The starting design is a 122-residue nanobody (VHH) directed at a bacterial BadM/Rrf2 family transcriptional regulator.

Target sequence: MQLNDFSDYSLRVLVYAAARPDRRCATAEVASAFGISRHHVVKVVHTLQRLGYLETTRGRGGGFQLAHAPEAIRVGDVIRQTEGTLSLVECFDDGSTCPLTPACGLKLALEEAFGAFFATLDRWTLADIIGQPRWIARARLLHPEDDHVHV

Starting nanobody: QVQLVESGGALVQPGGSLRLSCAASGFTSSDSPWRWYRQAPGKEREWVAGINTRSGIISYEDSVEGRFTISRDDARNTVYLQMNSLKPEDTAVYYCTKIEFPSSPGPGKEYWGQGTQVTVSS

Here is the predicted structure of the unmutated complex.
Amino acid sequence: MQLNDFSDYSLRVLVYAAARPDRRCATAEVASAFGISRHHVVKVVHTLQRLGYLETTRGRGGGFQLAHAPEAIRVGDVIRQTEGTLSLVECFDDGSTCPLTPACGLKLALEEAFGAFFATLDRWTLADIIGQPRWIARARLLHPEDDHVHV
Amino acid sequence: QVQLVESGGALVQPGGSLRLSCAASGFTSSDSPWRWYRQAPGKEREWVAGINTRSGIISYEDSVEGRFTISRDDARNTVYLQMNSLKPEDTAVYYCTKIEFPSSPGPGKEYWGQGTQVTVSS
């Protein structure tokens, strides 16, 4: 199982901004740092602003930054909001097939597994991620002029 | 309803010590982060210290590191700030904050206490 690219990029944009609390970040610098299309970064930033995670400023010298403290952003929430297809099942969920007990048993097991997945991610905030010493060292390498990446 | 109540602020001499406390009530999660901020007269509010409850990572603003200690008592839902070797520059209103996450996905809401005054003067 793999997160879709949008969720992956969303998490990358968020941790990049969380590591740089004192300045706005440009979409071009993030695209360059991660080797991804600037068009994708622009779309991710727009969605994260709409969801309330980022705030943006237009114009020359503009960019984006976190709208909330890193401690206020749970990884599980971001993934729920960017992975529309992780809801189990999508498909079979509809009540029109409810009479089949064996199918209900499998659905219950999968729901329990996804529940555990999100319960785990809900205990991780952006602050937990950027507080890892090894991660901070790598984050500084993405933009060498940012010598004071905070925790 | 959610509430944070700070206490322990006082007038002390330079070099003295104080212990601030902040009791939380009405929060549905006990494992959310705690932070202390301060605001000196005529200055912007600045972060002082924080505990991330999941990882237990504790961090301090540079000028207070080594002098201040943040700790918590989960049974009392309370965070503390032990302030030693106090300087006149530490004079400020001290605020605690805690984050509440709603049941739906989205950013948490940061709650603030009313503050407690600390004055370091001879």
């Amino acid at each position: 199982m793999q997160l879709n690219d949008f969720s992956d990029y969303s998490l990358r944009v968020l941790v990049y901004a969380a590591a740089r609390p004192d300045r706005r970040c440009a979409t071009a610098e993030v695209a360059s740092a991660f080797g991804i299309s600037r068009h994708h970064v622009v779309k991710v930033v727009h969605t994260l602003q709409r969801l309330g995670y980022l705030e943006t400023t237009r114009g020359r010298g503009g960019g984006f930054q976190l709208a909330h403290a890193p401690e206020a952003i749970r990884v599980g929430d971001v993934i729920r909001q960017t992975e529309g297809t992780l809801s189990l099942v999508e498909c079979f969920d509809d009540g029109s097939t409810c009479p089949l007990t064996p199918a209900c048993g499998l659905k219950l097991a999968l729901e329990e597994a996804f529940g555990a997945f999100f319960a785990t991610l809900d205990r991780w905030t952006l602050a937990d991620i950027i507080g890892q010493p090894r991660w901070i060292a790598r984050a500084r390498l993405l933009h060498p002029e940012d010598d004071h990446v905070h925790v | 309803q959610v509430q944070l109540v700070e206490s322990g602020g006082a007038l002390v001499q330079p070099g003295g010590s104080l212990r601030l406390s902040c009791a939380a009530s009405g929060f549905t999660s006990s494992d959310s982060p705690w932070r202390w901020y301060r605001q000196a007269p005529g200055k912007e509010r600045e972060w002082v210290a924080g505990i991330n409850t999941r990882s237990g990572i504790i961090s301090y603003e540079d000028s207070v590191e080594g002098r201040f200690t943040i700790s918590r008592d989960d049974a009392r839902n309370t965070v503390y700030l032990q302030m030693n070797s106090l300087k006149p520059e530490d004079t400020a209103v001290y605020y605690c904050t805690k984050i509440e996450f709603p049941s739906s996905p989205g950013p948490g809401k940061e709650y603030w206490g009313q503050g407690t005054q600390v004055t370091v003067s001879s």

All structures and outcomes here are computational predictions, assessed at the interface, rather than measurements. Numbering is sequential along each chain and follows no antibody scheme.

In CDR1, P33 and R35 lie against target E71, with R35 forming a salt bridge. In CDR2, N52 hydrogen-bonds to target D128, and R54 rests on target R123. CDR3 spreads I99, F101, P105, P107 and G108 over a target surface that includes Y53, A72, R74 and Q81. This design is the first parent sequence.

## P107N

CDR3 residue P107, which sits against target G52, Y53 and H68, becomes asparagine. Predicted affinity is severely compromised. The variant has no reliable pose, suggesting that the loop needs proline's rigidity or nonpolar ring.

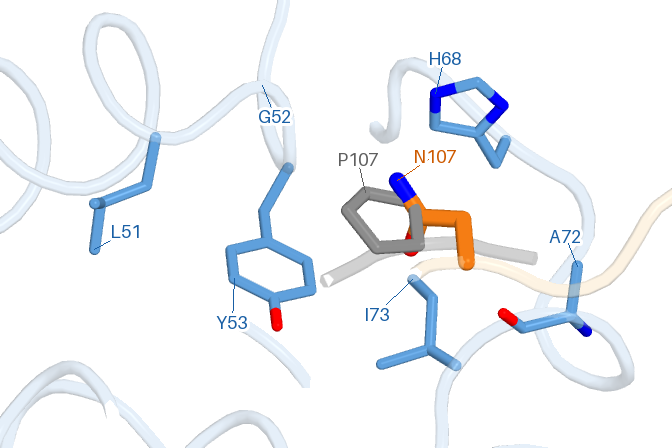
P107N near target G52, Y53 and H68, with the old side chain gray, the new one orange and target residues blue. Here and below, any dashes link polar atoms that lie close in one sampled model; the text goes by what most predictions agree on, which may be fewer bonds.

## S55T

S55 in CDR2 only grazes target D128. Swapping it for threonine yields a binder predicted to grip more firmly than the parent sequence, and the swap is kept. T55 contacts target R123 and W124, probably helped by its added methyl group.

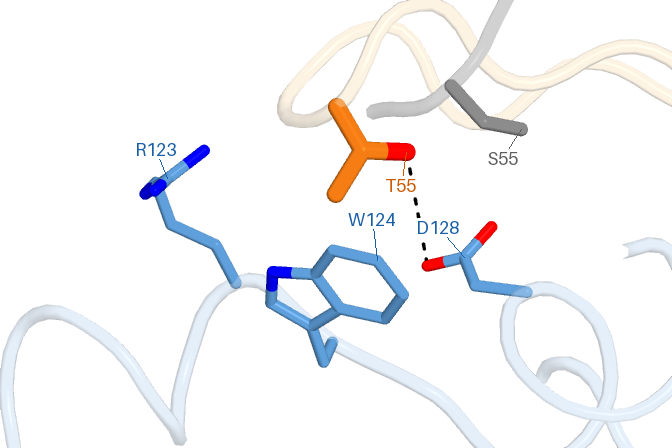
S55T beside target R123, W124 and D128.

## G108I

Isoleucine replaces CDR3 residue G108, whose backbone hydrogen-bonds to that of target A72. The computed verdict is a large loss. No dependable pose emerges, perhaps because a branched side chain prevents the two backbones from approaching.

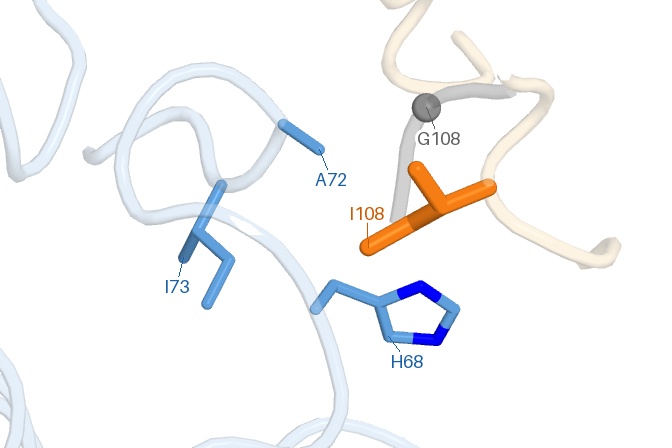
G108I laid onto the parent's pose, near target H68, A72 and I73.

## I57P

CDR2 residue I57, resting on target W124 and D128 in the parent sequence, becomes proline. Modelled affinity is reduced. P57 leaves W124 and only brushes D128, while binder R54 comes near the like-charged target R123. Lost hydrophobic contact is a likely cause.

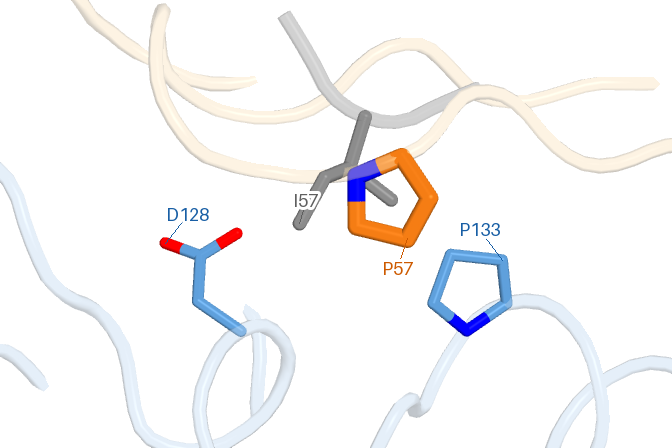
I57P near target D128 and P133, with the old binder laid onto the new pose.

## N52K

N52 in CDR2 now hydrogen-bonds to both target D128 and the backbone of target R123. Lysine here yields a binder expected to hold less firmly. Both bonds vanish, and binder P33 and T55 lose their contacts. Although its charge complements D128, lysine scarcely reaches that residue and seems the wrong shape for the site.

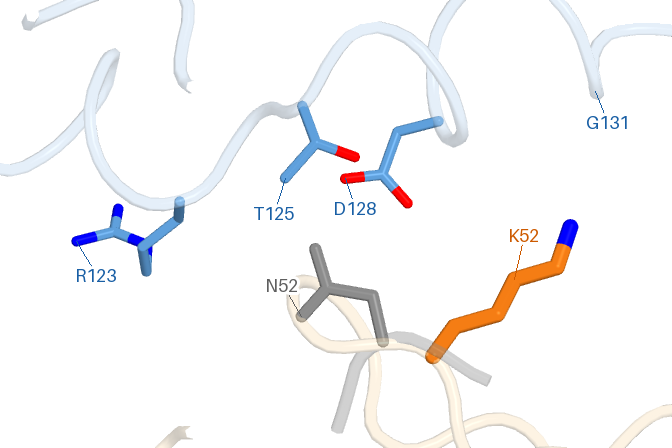
N52K among target R123, T125 and D128.

## I99F

Phenylalanine replaces CDR3 residue I99, which touches target E71 and A72. The prediction is a gain, and F99 joins T55 in the parent sequence. The ring keeps both contacts and adds target A69, plausibly covering more of this small-residue patch.

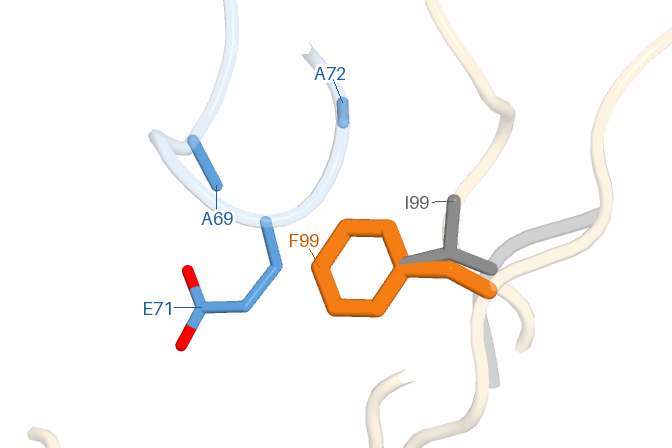
I99F against target A69, E71 and A72.

## P33M

CDR1 residue P33, which lies on target E71, becomes methionine. Predicted affinity falls sharply. The nanobody cannot be placed with confidence; a long, flexible side chain may crowd E71 or loosen the loop.

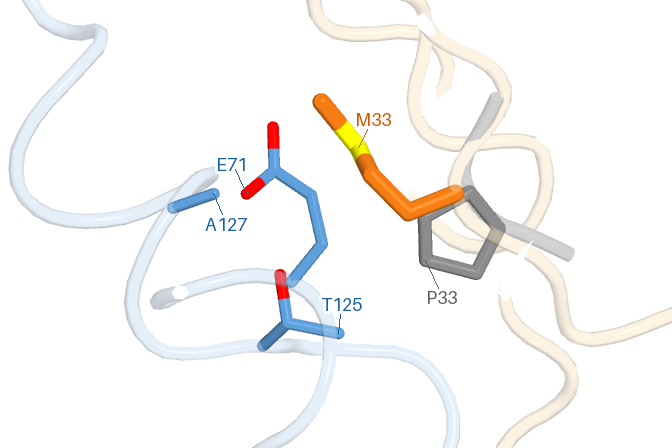
P33M laid onto the parent's pose, near target E71, T125 and A127.

## T55I

In the current parent sequence, binder T55 contacts target R123, W124 and D128 and hydrogen-bonds to D128. Isoleucine gives a binder modelled to grip far less firmly. I55 retains only W124. Binder N52 and G106 lose hydrogen bonds to target R123 and D77, respectively, and binder I57 leaves W124, although binder T53 gains a bond to the R123 backbone. Both side chains are branched, so the missing hydroxyl or extra bulk is probably responsible.

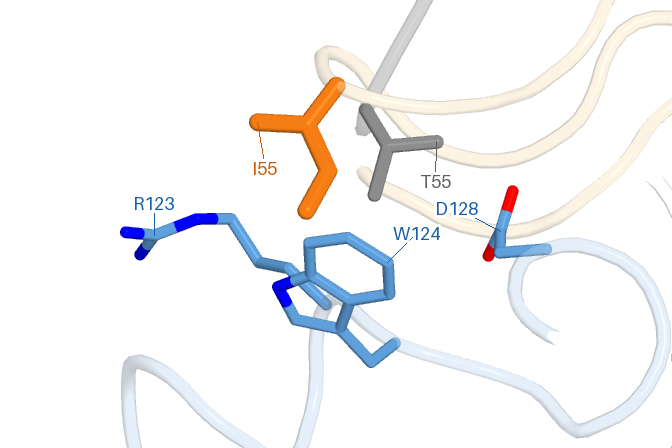
T55I beside target R123, W124 and D128.

## F101Y

Tyrosine replaces CDR3 residue F101, which lies against target A72 and R74. The computed result is a large loss. Y101 keeps those contacts and hydrogen-bonds to the backbone of target E71, but the pose shifts. Accommodating the hydroxyl apparently costs more than the bond returns.

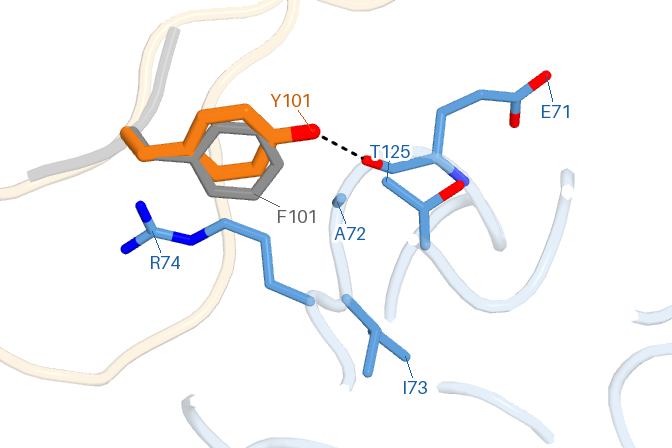
F101Y among target E71, A72 and R74.

## I57R

Binder I57, in contact with target W124 and D128, becomes arginine. Predicted affinity is compromised. R57 touches the same residues, while binder P107 gains contact with target G52 and binder G106 loses its bond to target D77. These contacts do not clearly explain the decline.

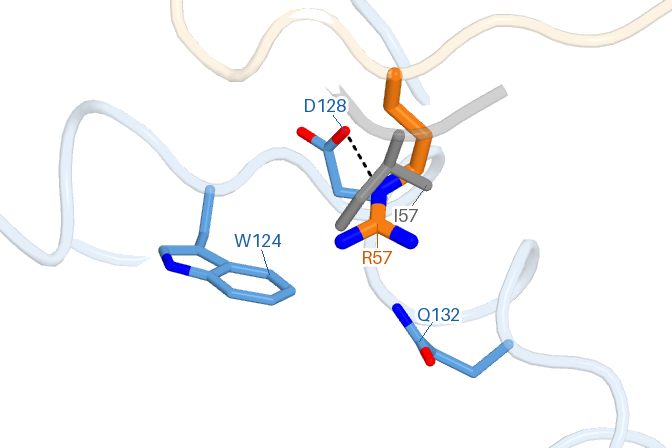
I57R near target W124, D128 and Q132.

## T55K

Binder T55, which bonds to target D128 and touches target R123 and W124, is swapped for lysine. The variant is expected to hold much less firmly than the parent sequence. K55 finds no stable contact, and the bond from binder G106 to target D77 disappears. As with isoleucine, a larger residue lacking the hydroxyl seems to fit poorly.

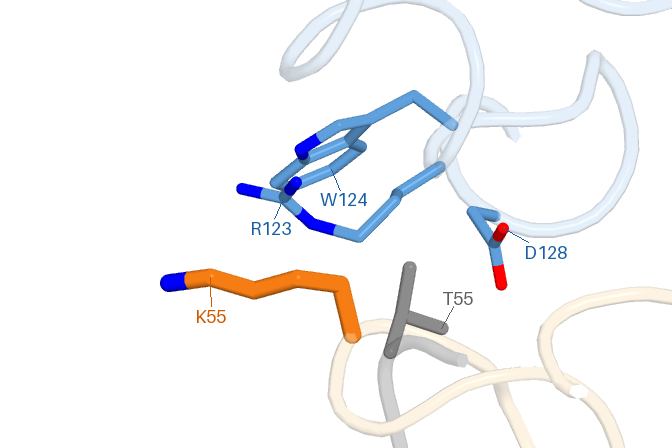
T55K with target R123, W124 and D128.

## P105Y

Tyrosine replaces CDR3 residue P105, which rests on the helical target residues D77 and Q81. The modelled verdict is a heavy loss. No trustworthy pose results, possibly because the bulky ring cannot fit where proline shapes the loop.

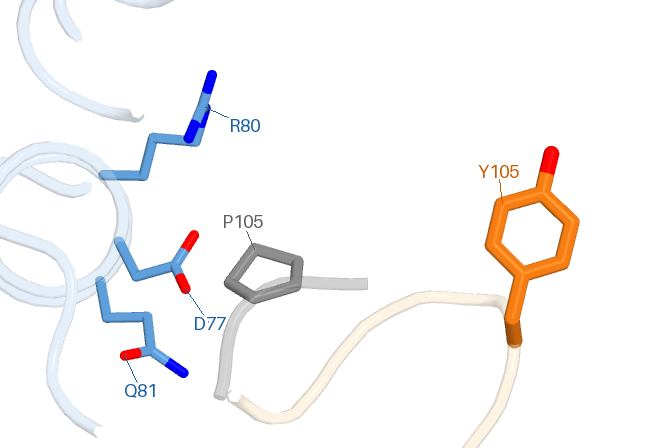
P105Y laid onto the parent's pose, near target D77, R80 and Q81.

## F101E

Binder F101, seated on target A72 and R74, becomes glutamate. Computed affinity is greatly reduced. The variant has no well-defined pose, suggesting that a possible charge pair with R74 cannot replace the aromatic ring.

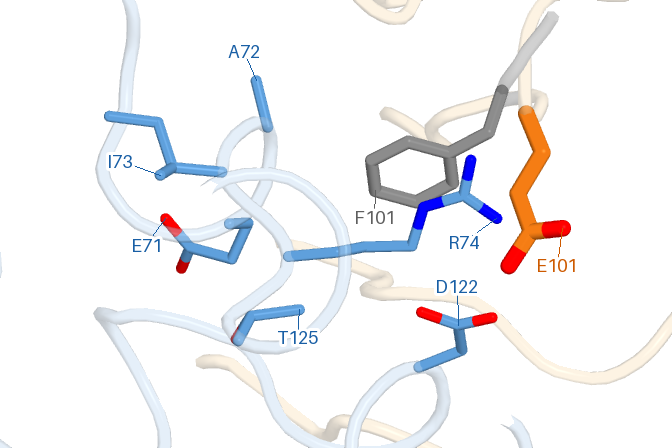
F101E laid onto the parent's pose, near target A72, R74 and D122.

## R54A

CDR2 residue R54 touches target R123 and hydrogen-bonds to it through the binder backbone. Alanine yields a binder predicted to grip more firmly, and the swap is carried forward. A54 preserves both interactions, although binder G106 loses its bond to target D77. Removing a positive charge beside R123 probably relieves repulsion.

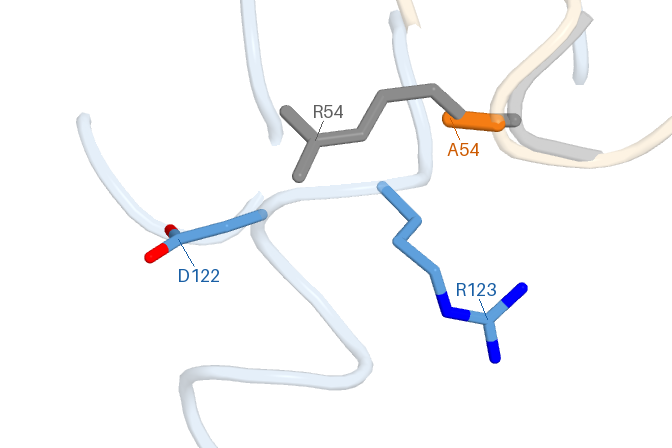
R54A beside target D122 and R123.

## F101L

Leucine replaces binder F101 at its contact with target A72 and R74. The prediction is a large loss. L101 keeps only R74. The CDR3 backbone gains hydrogen bonds to target R74 and D77, but binder P105 loses its contacts with target D77 and R80 and its bond to target Q81. The phenyl ring may therefore position the wider loop.

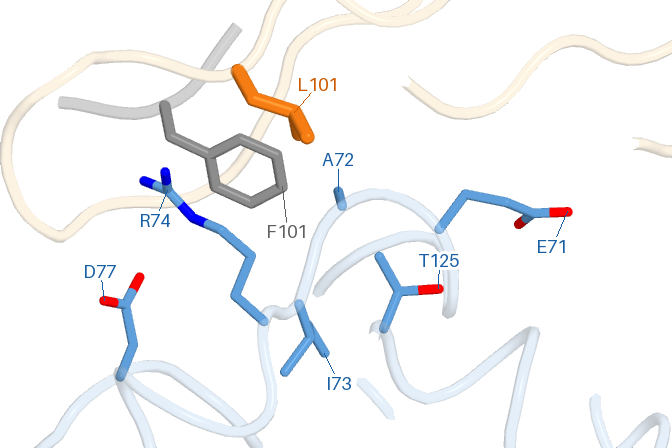
F101L among target A72, R74 and D77.

## Final design and target preferences

The best design carries S55T, I99F and R54A. It is predicted to bind far better than the starting design, with a confidently modelled interface.

Final nanobody: QVQLVESGGALVQPGGSLRLSCAASGFTSSDSPWRWYRQAPGKEREWVAGINTATGIISYEDSVEGRFTISRDDARNTVYLQMNSLKPEDTAVYYCTKFEFPSSPGPGKEYWGQGTQVTVSS

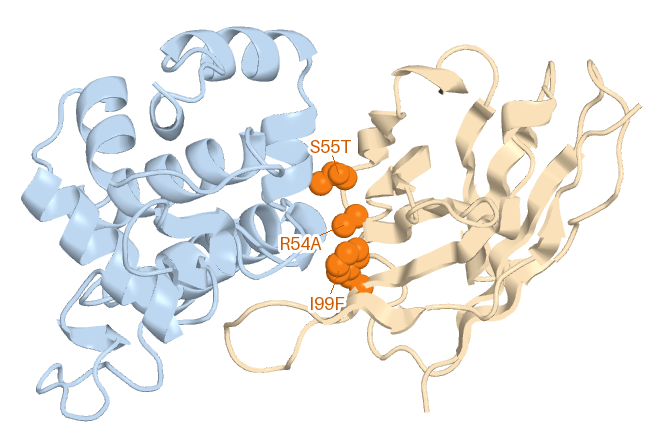
The final complex, with the target pale blue, the binder pale orange and the side chains of A54, T55 and F99 as orange spheres.

Against target R123, W124 and D128, the predictions favor a compact CDR2: asparagine at 52 and threonine at 55 for hydrogen bonding, small, uncharged alanine at 54, and hydrophobic isoleucine at 57. Against target A69, E71, A72 and R74, they favor phenylalanine at binder positions 99 and 101. They also favor keeping binder P33, P105, P107 and G108, though each is tested with only one replacement. The salt bridge from binder R35 to target E71 persists but is untested.

The predictions argue against adding long, positive side chains to CDR2, even beside acidic target D128, and against isoleucine at binder position 55 or proline at 57. At binder position 101, they disfavor adding a hydroxyl, introducing a negative charge or trading the ring for leucine, even when new hydrogen bonds appear.